# Designing a minibinder for 4-coumaroyl-homoserine lactone synthase

The target is 4-coumaroyl-homoserine lactone synthase from Rhodopseudomonas palustris.

Target sequence: MQVHVIRRENRALYAGLLEKYFRIRHQIYVVERGWKELDRPDGREIDQFDTEDAVYLLGVDNDDIVAGMRMVPTTSPTLLSDVFPQLALAGPVRRPDAYELSRIFVVPRKRGEHGGPRAEAVIQAAAMEYGLSIGLSAFTIVLETWWLPRLVDQGWKAKPLGLPQDINGFSTTAVIVDVDDDAWVGICNRRSVPGPTLEWRGLEAIRRHSLPEFQVIS

Starting binder sequence: NLKEYLSKLSKEELVELFFETILKFQPKYDDDDDGFFDFDSPANRRRKERVKALVKKLKSYFF

Predicted starting complex, target first:
């Protein structure tokens, strides 16, 4: 699985893939999850945070999208700032070096063992690879509270931004996660991700020298 | 008196205490377990219910 980086600068190269992505989001969040408030007449799931400032990481296997996530600069409107500000005790995070993660998914057929690194591990490693590559220091995430112990268990420095709150029957928490070398190297080693997975098509001028090197130990 | 001690904590200290307690009482996860981002898997439903019960218990015990 290769993870494609899609930003304002290269969106024209990915118009077809982005169309598929928004239809997959509809399938997952509207059809499978039953979030009817996200439904649209056009069969796509797009919200107010899908602006030109959004960054998409799309895992592709044999021309199919198998995993994805959205990143939104915290200096722009986010779920935390505009929908769930009550989840952050000190108010919304707004930093040039922090992005909000949302719409994190793996397609149903790829949610199991497949004879290699799991798609969910690769997309998580790709998030840290991206953050290091562009000089981010943190991600924020609005997530169901039961995810927080798992993020910490996999070696990420995650902190809650407030107390859990019930949102539509789900215990929900805002968290901030450090973007650092240990977060990326650690998940790669733990989950057998062999190294960098990002495809920077049309973004080759973006520097990548801040990534730590892996050493193969037999 | 536990309730008296907790009433003296700042909101930030309460957030930290809640989440340290949640983290301490969770079992270690198996990374090969199916459905890390599968919201409806039986394993993830069990995780969800365990955290929900713990959050409810902590709120009733500490407040």
């Amino acid at each position: 699985m290769q993870v494609h980086v899609i930003r304002r600068e290269n969106r024209a190269l990915y118009a077809g893939l982005l169309e598929k992505y928004f239809r997959i989001r509809h399938q997952i969040y509207v059809v499978e999850r039953g979030w009817k408030e996200l439904d649209r007449p056009d069969g796509r799931e797009i919200d107010q945070f899908d602006t030109e400032d959004a960054v998409y990481l799309l895992g592709v296997d044999n021309d199919d999208i198998v995993a994805g996530m959205r990143m939104v600069p915290t200096t722009s409107p986010t779920l935390l700032s505009d929908v769930f500000p009550q989840l952050a005790l000190a108010g919304p995070v707004r930093r040039p070096d922090a992005y909000e993660l949302s719409r994190i998914f793996v397609v149903p057929r790829k949610r199991g063992e497949h004879g290699g690194p799991r798609a969910e591990a690769v997309i998580q490693a790709a998030a840290m690879e991206y953050g290091l590559s562009i000089g981010l220091s943190a991600f924020t995430i609005v997530l169901e509270t039961w995810w927080l112990p798992r993020l910490v268990d996999q070696g990420w420095k995650a902190k809650p931004l407030g107390l859990p709150q019930d949102i539509n029957g789900f215990s929900t928490t805002a968290v901030i996660v450090d973007v650092d070398d240990d977060a990326w190297v650690g998940i790669c080693n733990r989950r057998s991700v062999p190294g960098p997975t990002l495809e920077w098509r049309g973004l080759e001028a973006i520097r990548r020298h801040s990534l730590p090197e892996f050493q193969v130990i037999s | 008196n536990l309730k008296e001690y907790l009433s003296k904590l700042s909101k930030e200290e309460l957030v930290e205490l809640f989440f340290e307690t949640i983290l301490k009482f969770q079992p270690k996860y198996d990374d090969d377990d199916d459905g890390f981002f599968d919201f409806d898997s039986p394993a993830n439903r069990r995780r969800k219910e365990r955290v929900k019960a713990l959050v409810k218990k902590l709120k009733s015990y500490f407040f």

Every structure and binding outcome here is a computed prediction, and nothing has been measured.

## The binder's helices and connecting loop

Trial 1. Is the K11Q, I22V, K48R variant an improvement over the template, the best design so far (here the starting binder)?

Result: No, it is predicted to be on par. Binder Gln11 touches target Leu89 as the lysine did, and binder Val22 adds target Thr145 and Leu148 to the existing Pro149 contact. Binder Arg48 keeps the salt bridge to target Glu144 and also reaches Phe170. A tie can hide opposing effects, so no single substitution can be judged, and the template stays.

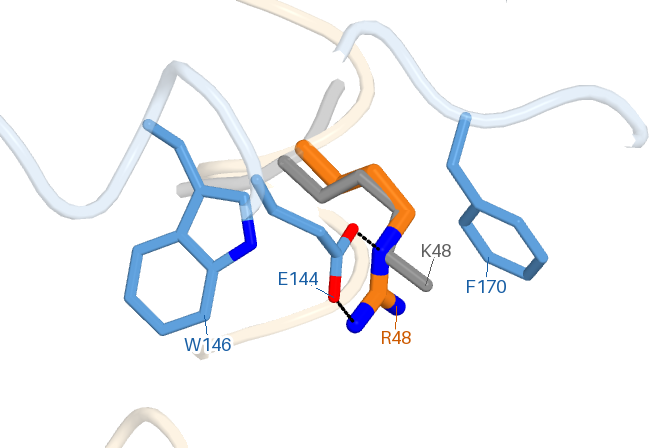
K48R is shown with the old side chain in gray, the new one in orange, and target Glu144, Trp146 and Phe170 in blue. Only one of the repeated predictions is pictured each time, with dashes for its possible hydrogen bonds; the text goes by what most predictions agree on, which may be fewer bonds.

Trial 2. Does binding get worse or better with V15T?

Result: Worse, according to the prediction. In helix 2, binder Val15 rests against target Pro160, Gly162 and Leu163, and threonine loses the Leu163 contact. The two side chains are similar in size, so the likely problem is a hydroxyl replacing a methyl on a nonpolar patch.

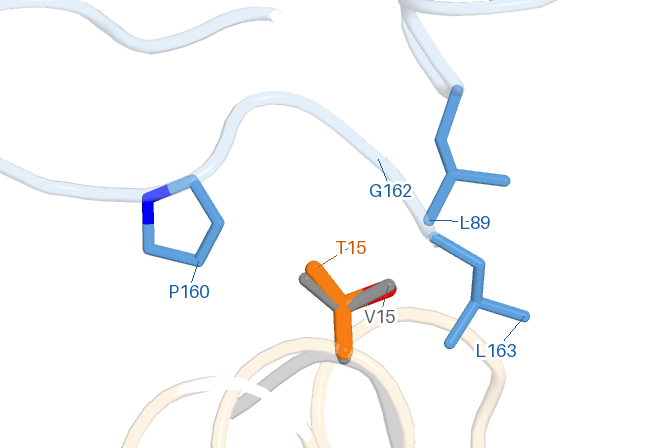
V15T is shown with target Leu89, Pro160, Gly162 and Leu163.

Trial 3. Are Y29P, D31E and G35L together a gain-of-affinity change?

Result: No, predicted affinity is about the same. In the binder's loop, Leu35 reaches target Arg118, Glu120 and Arg191, where glycine only grazed Arg118. However, binder Pro29 gives up target Pro149 and Asp153, and binder Glu31 lacks the aspartate's salt bridge to target Arg190. Gains and losses may cancel.

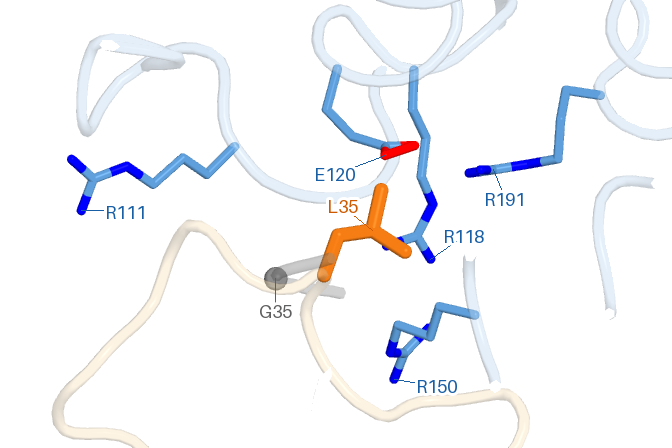
G35L is shown with target Arg111, Arg118, Glu120, Arg150 and Arg191.

Trial 4. Is the F39D variant an improvement over the template?

Result: No, the prediction is that it is probably a step backward. Phe39 in the binder's loop lies against target Arg33, Trp146 and Trp147. Aspartate loses those contacts and puts a negative charge near target Glu144, which may repel it.

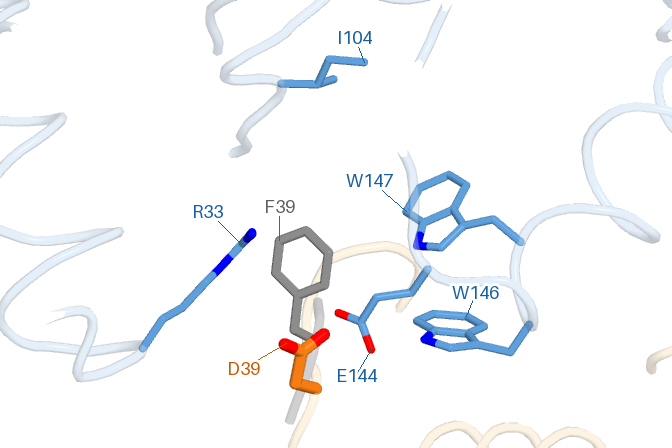
F39D is shown with target Arg33, Glu144, Trp146 and Trp147.

Trial 5. Does binding get worse or better with N44M, K48F and V51N?

Result: Worse, as modelled. In binder helix 3, Phe48 cannot form the lysine's salt bridge to target Glu144, and Asn51 loses the valine's hold on target Thr145 and Trp146. Binder residue 44 trades target Trp146 for Trp147. The whole pose also shifts, making the blame hard to divide.

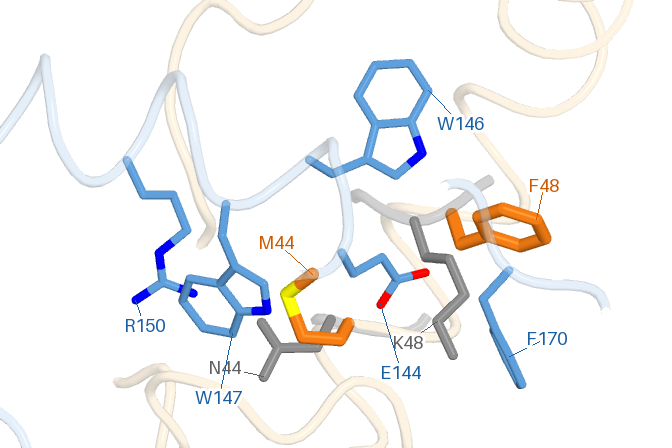
K48F and N44M are shown with target Glu144, Trp146, Trp147 and Phe170.

Trial 6. Is K48R alone a gain-of-affinity substitution?

Result: Yes, predicted affinity improves, and this variant becomes the template. Like the lysine, binder Arg48 pairs with target Glu144 and leans on Trp146, but it also reaches target Phe170. Its flat guanidinium group plausibly suits a site that is both acidic and aromatic. In trial 1, then, K11Q, I22V or both apparently masked this benefit.

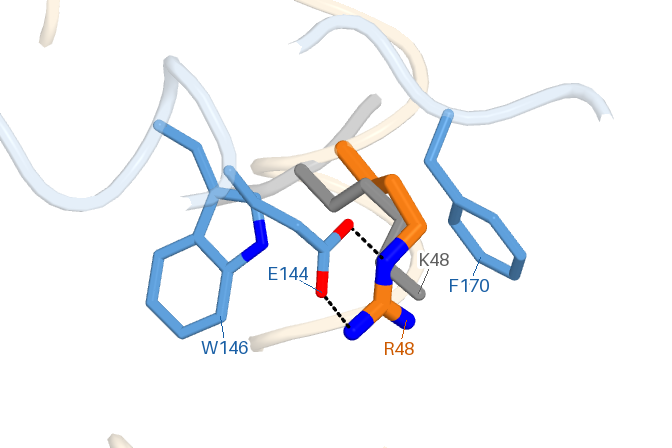
K48R is shown with target Glu144, Trp146 and Phe170.

## Helix 2, the loop and their neighbours

Trial 7. Is the F19D, K28Y, D32W variant an improvement over the template?

Result: No, it is a predicted step backward. Binder Phe19 covers target Leu148, Ala158 and Pro160, whereas aspartate keeps only Pro160 and forms a salt bridge with target Lys159. In the binder's loop, Tyr28 finds no lasting partner and Trp32 gains contact with target Arg150. Uncovering the nonpolar patch is a plausible cause, though F19D is not tested alone.

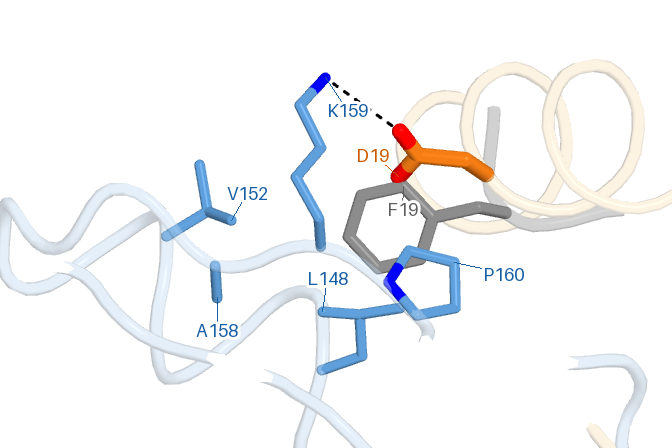
F19D is shown with target Leu148, Ala158, Lys159 and Pro160.

Trial 8. Does binding get worse or better with D33P?

Result: Most likely neither, by the prediction. Binder Asp33 only brushes target Arg118 and Arg150, and proline makes no consistent contact. This loop position seems to have little to lose.

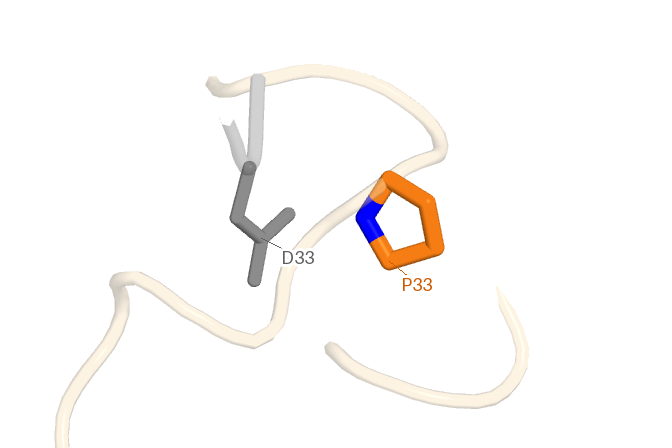
D33P is shown with the old binder laid onto the new pose and no target residue close enough to draw.

Trial 9. Is F39Q a gain-of-affinity substitution?

Result: No, it reduces predicted affinity. In this template, binder Phe39 sits against target Arg33, while glutamine only skims that residue and target Glu144, Trp146 and Trp147. Glutamine is neutral, which suggests that losing the ring's packing has a cost even without the repulsion suspected in trial 4.

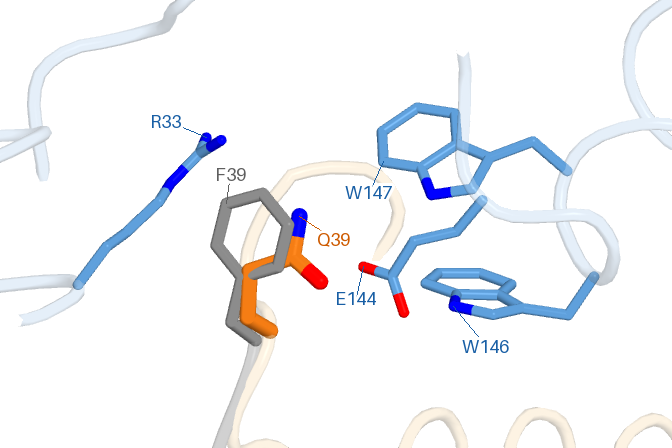
F39Q is shown with target Arg33, Glu144, Trp146 and Trp147.

Trial 10. Is the E16W, I22N, V51W variant an improvement over the template?

Result: No, it is predicted to be a large step backward. In the template, binder Glu16 touches target Pro160, binder Ile22 touches target Thr145, and Val51 in binder helix 3 meets target Thr145 and Trp146. The variant cannot be placed reliably on the target, so its contacts are unknown. Crowding by the tryptophans or polarity at position 22 could be responsible.

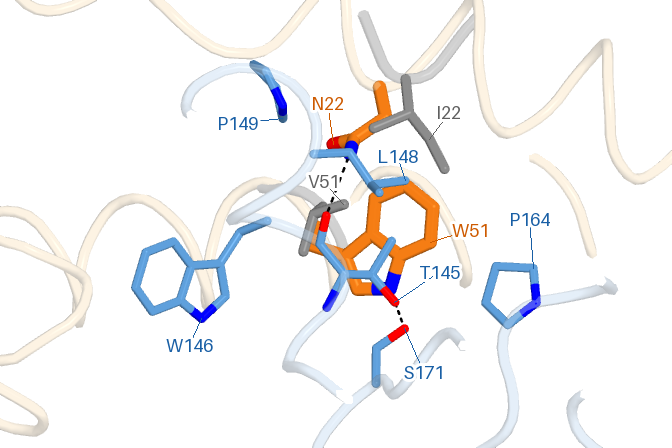
V51W and I22N are shown with target Thr145, Trp146, Leu148 and Pro149.

Trial 11. Does binding get worse or better with L23D, Q26W and Y29Q?

Result: Slightly better in the prediction, and all three enter the template. Binder Trp26 keeps the glutamine's contact with target Pro149 and adds Trp146. Binder Asp23 gives up most of the leucine's contact with target Leu148, Pro149 and Val152, and binder Gln29 loses the tyrosine's packing and its hydrogen bond to the backbone of target Trp146. The new indole may outweigh these losses, but its effect is not isolated.

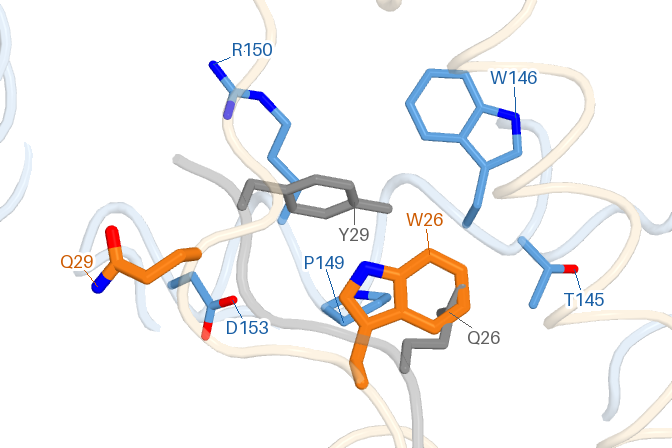
Y29Q and Q26W are shown with target Trp146, Pro149, Arg150 and Asp153.

Trial 12. Are L14K, I22V and F39P together a gain-of-affinity change?

Result: No, computed affinity is essentially unchanged. Binder Lys14 settles against target Leu163, which the leucine hardly reached, and binder Val22 retains target Pro149. Binder Pro39 loses the phenylalanine's packing with target Arg33 and Phe170. The ring can therefore be spared in this combination, perhaps because the other substitutions compensate or proline favorably shapes the loop.

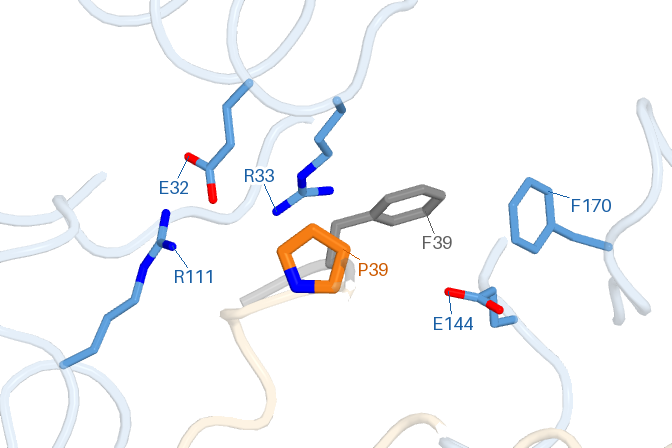
F39P is shown with target Glu32, Arg33, Arg111 and Phe170.

Trial 13. Is the K11Q variant an improvement over the template?

Result: No, it is modelled as a step backward. Both lysine and glutamine at binder position 11 touch target Leu89, so the local contacts do not explain this. Farther along helix 2, binder Phe19 loses target Leu148 and Val152. The outcome fits the idea that K11Q offsets K48R in trial 1.

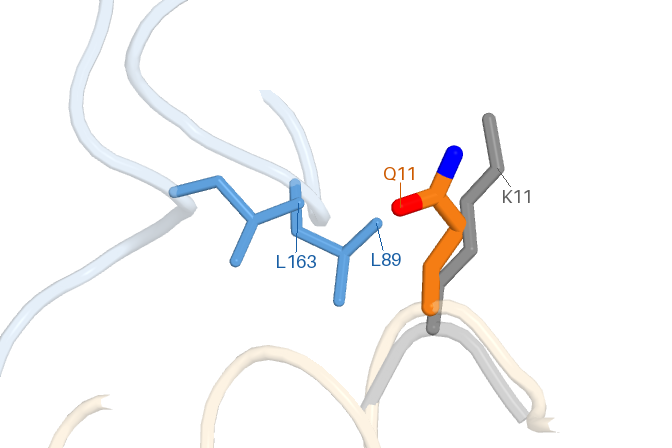
K11Q is shown with target Leu89 and Leu163.

Trial 14. Does binding get worse or better with L14W, F19V and F37D?

Result: Far worse, as predicted. Binder Phe37 nestles among target Ile104, Phe105, Val106, Arg111, Glu120 and Trp147. Aspartate loses Ile104, Phe105 and Trp147, although it gains a salt bridge to target Arg118 and a hydrogen bond to the Gly112 backbone. Binder Val19 retains only target Pro160, and binder Trp14, like the leucine, scarcely engages. The new polar bonds apparently cannot make up for removing two well-packed rings.

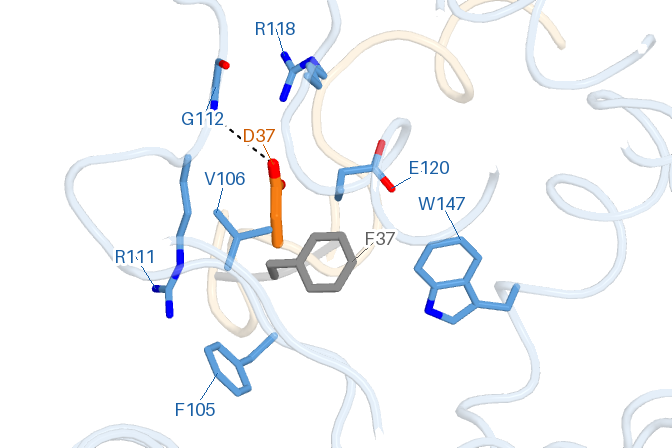
F37D is shown with target Phe105, Val106, Arg111, Arg118, Glu120 and Trp147.

## The target surface from Glu144 to Phe170

Trial 15. Is R48T a gain-of-affinity substitution?

Result: No, it sharply reduces predicted affinity. Binder Thr48 loses both the salt bridge to target Glu144 and the contact with target Phe170, from which binder Phe39 also separates. The order of arginine over lysine, with threonine far below arginine, suggests that this site rewards both positive charge and reach.

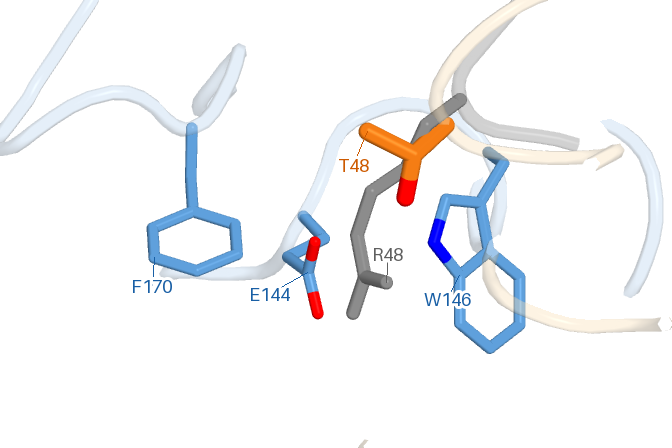
R48T is shown with target Glu144, Trp146 and Phe170.

Trial 16. Is the D23L variant an improvement over the template?

Result: Yes, a slight predicted improvement, and it becomes the template. Binder Asp23 only grazes target Val152, while the restored leucine lies against both Pro149 and Val152, a nonpolar surface that presumably suits it better. This implies that the gain in trial 11 comes from Q26W, Y29Q or both.

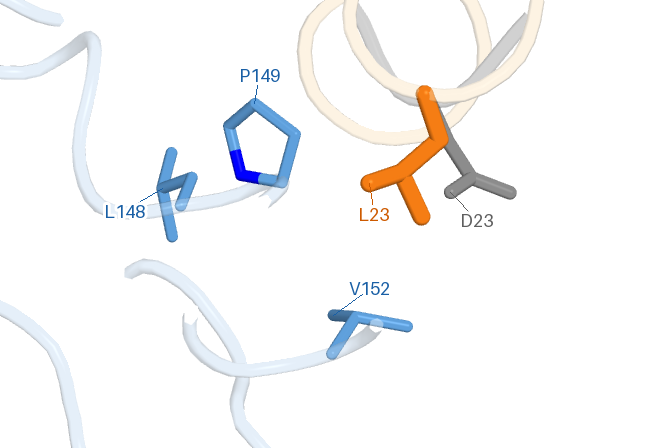
D23L is shown with target Leu148, Pro149 and Val152.

Trial 17. Does binding get worse or better with Q29V?

Result: Most likely neither, as computed. Neither glutamine nor valine at binder position 29 stays in touch with the target, which may be why the loop accepts either a polar or a nonpolar side chain here. The template keeps Gln29.

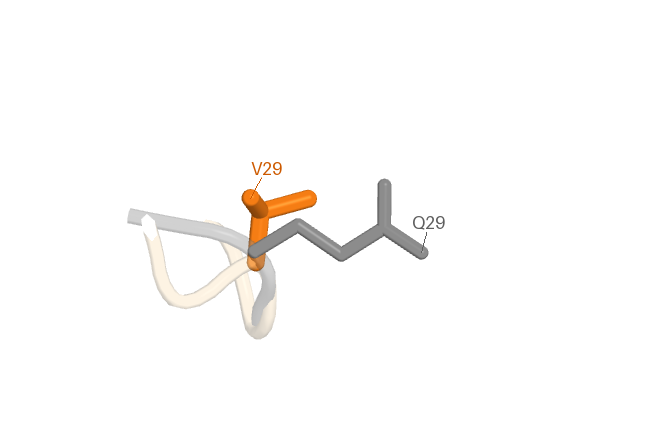
Q29V is shown with no target residue close enough to draw.

Trial 18. Are V15I, D33P and R47N together a gain-of-affinity change?

Result: No, they reduce predicted affinity. Binder Ile15 keeps the valine's contacts and adds target Leu89, and binder Pro33 makes a backbone hydrogen bond to target Arg118. However, binder Asn47 loses the arginine's contact with target Trp146, and binder Phe18 moves from target Thr145, Leu148 and Pro160 to Leu163. Since D33P alone is neutral on an earlier template, V15I and R47N are the likelier causes.

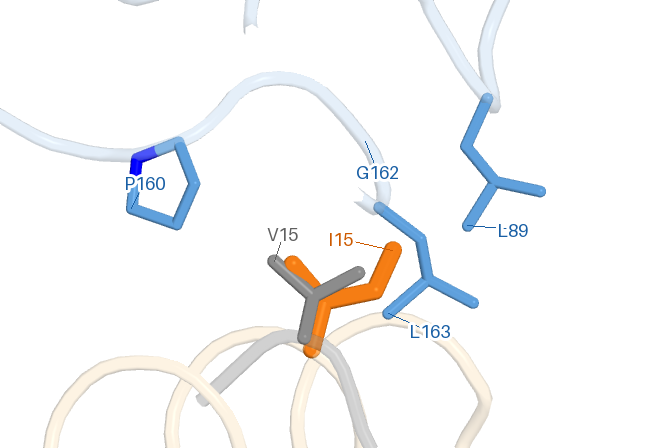
V15I is shown with target Leu89, Pro160, Gly162 and Leu163.

## The whole interface

The best design is the template from trial 16, which differs from the start by Q26W, Y29Q and K48R. It is predicted to bind far better than the starting binder, with moderate confidence in the modelled interface.

Final binder sequence: NLKEYLSKLSKEELVELFFETILKFWPKQDDDDDGFFDFDSPANRRRRERVKALVKKLKSYFF

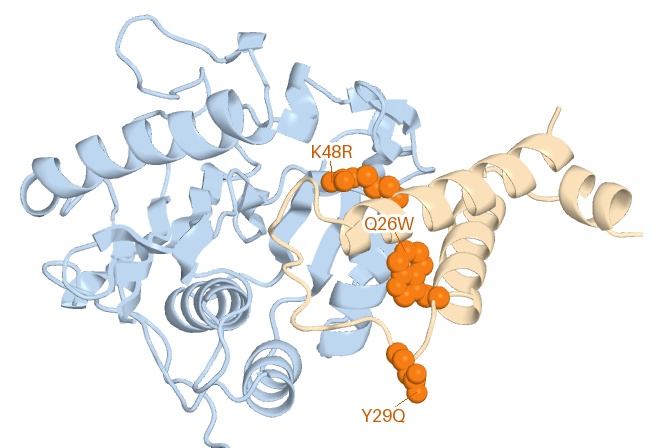
The final complex is shown with the target in pale blue, the binder in pale orange, and the side chains from Q26W, Y29Q and K48R as orange spheres.

The predictions most clearly favor a long, positive side chain at binder position 48, where arginine pairs with target Glu144 and meets Phe170. Nearby, they favor keeping binder Asn44, Arg47 and Val51 against target Trp146, although these are changed only in combinations.

Along helix 2, they favor nonpolar side chains over the target's Leu148, Pro149, Val152 and Pro160. Single substitutions support binder Val15 and Leu23, while grouped ones point to aromatic rings at binder Phe19 and, just past the helix, Trp26. Lysine is preferred to glutamine at binder position 11, for unclear reasons.

In the binder's loop, the predictions favor Phe37 against target Ile104, Phe105 and Trp147, again on grouped evidence. They also prefer binder Phe39 to glutamine and probably to aspartate, though proline is tolerated in one combination. Binder positions 29 and 33 appear more permissive.

The changes they disfavor are a short, uncharged side chain at position 48 and polar groups on the nonpolar patches. Trading an aromatic ring for a salt bridge also looks unwise, since both variants that include such a trade are predicted to bind more weakly.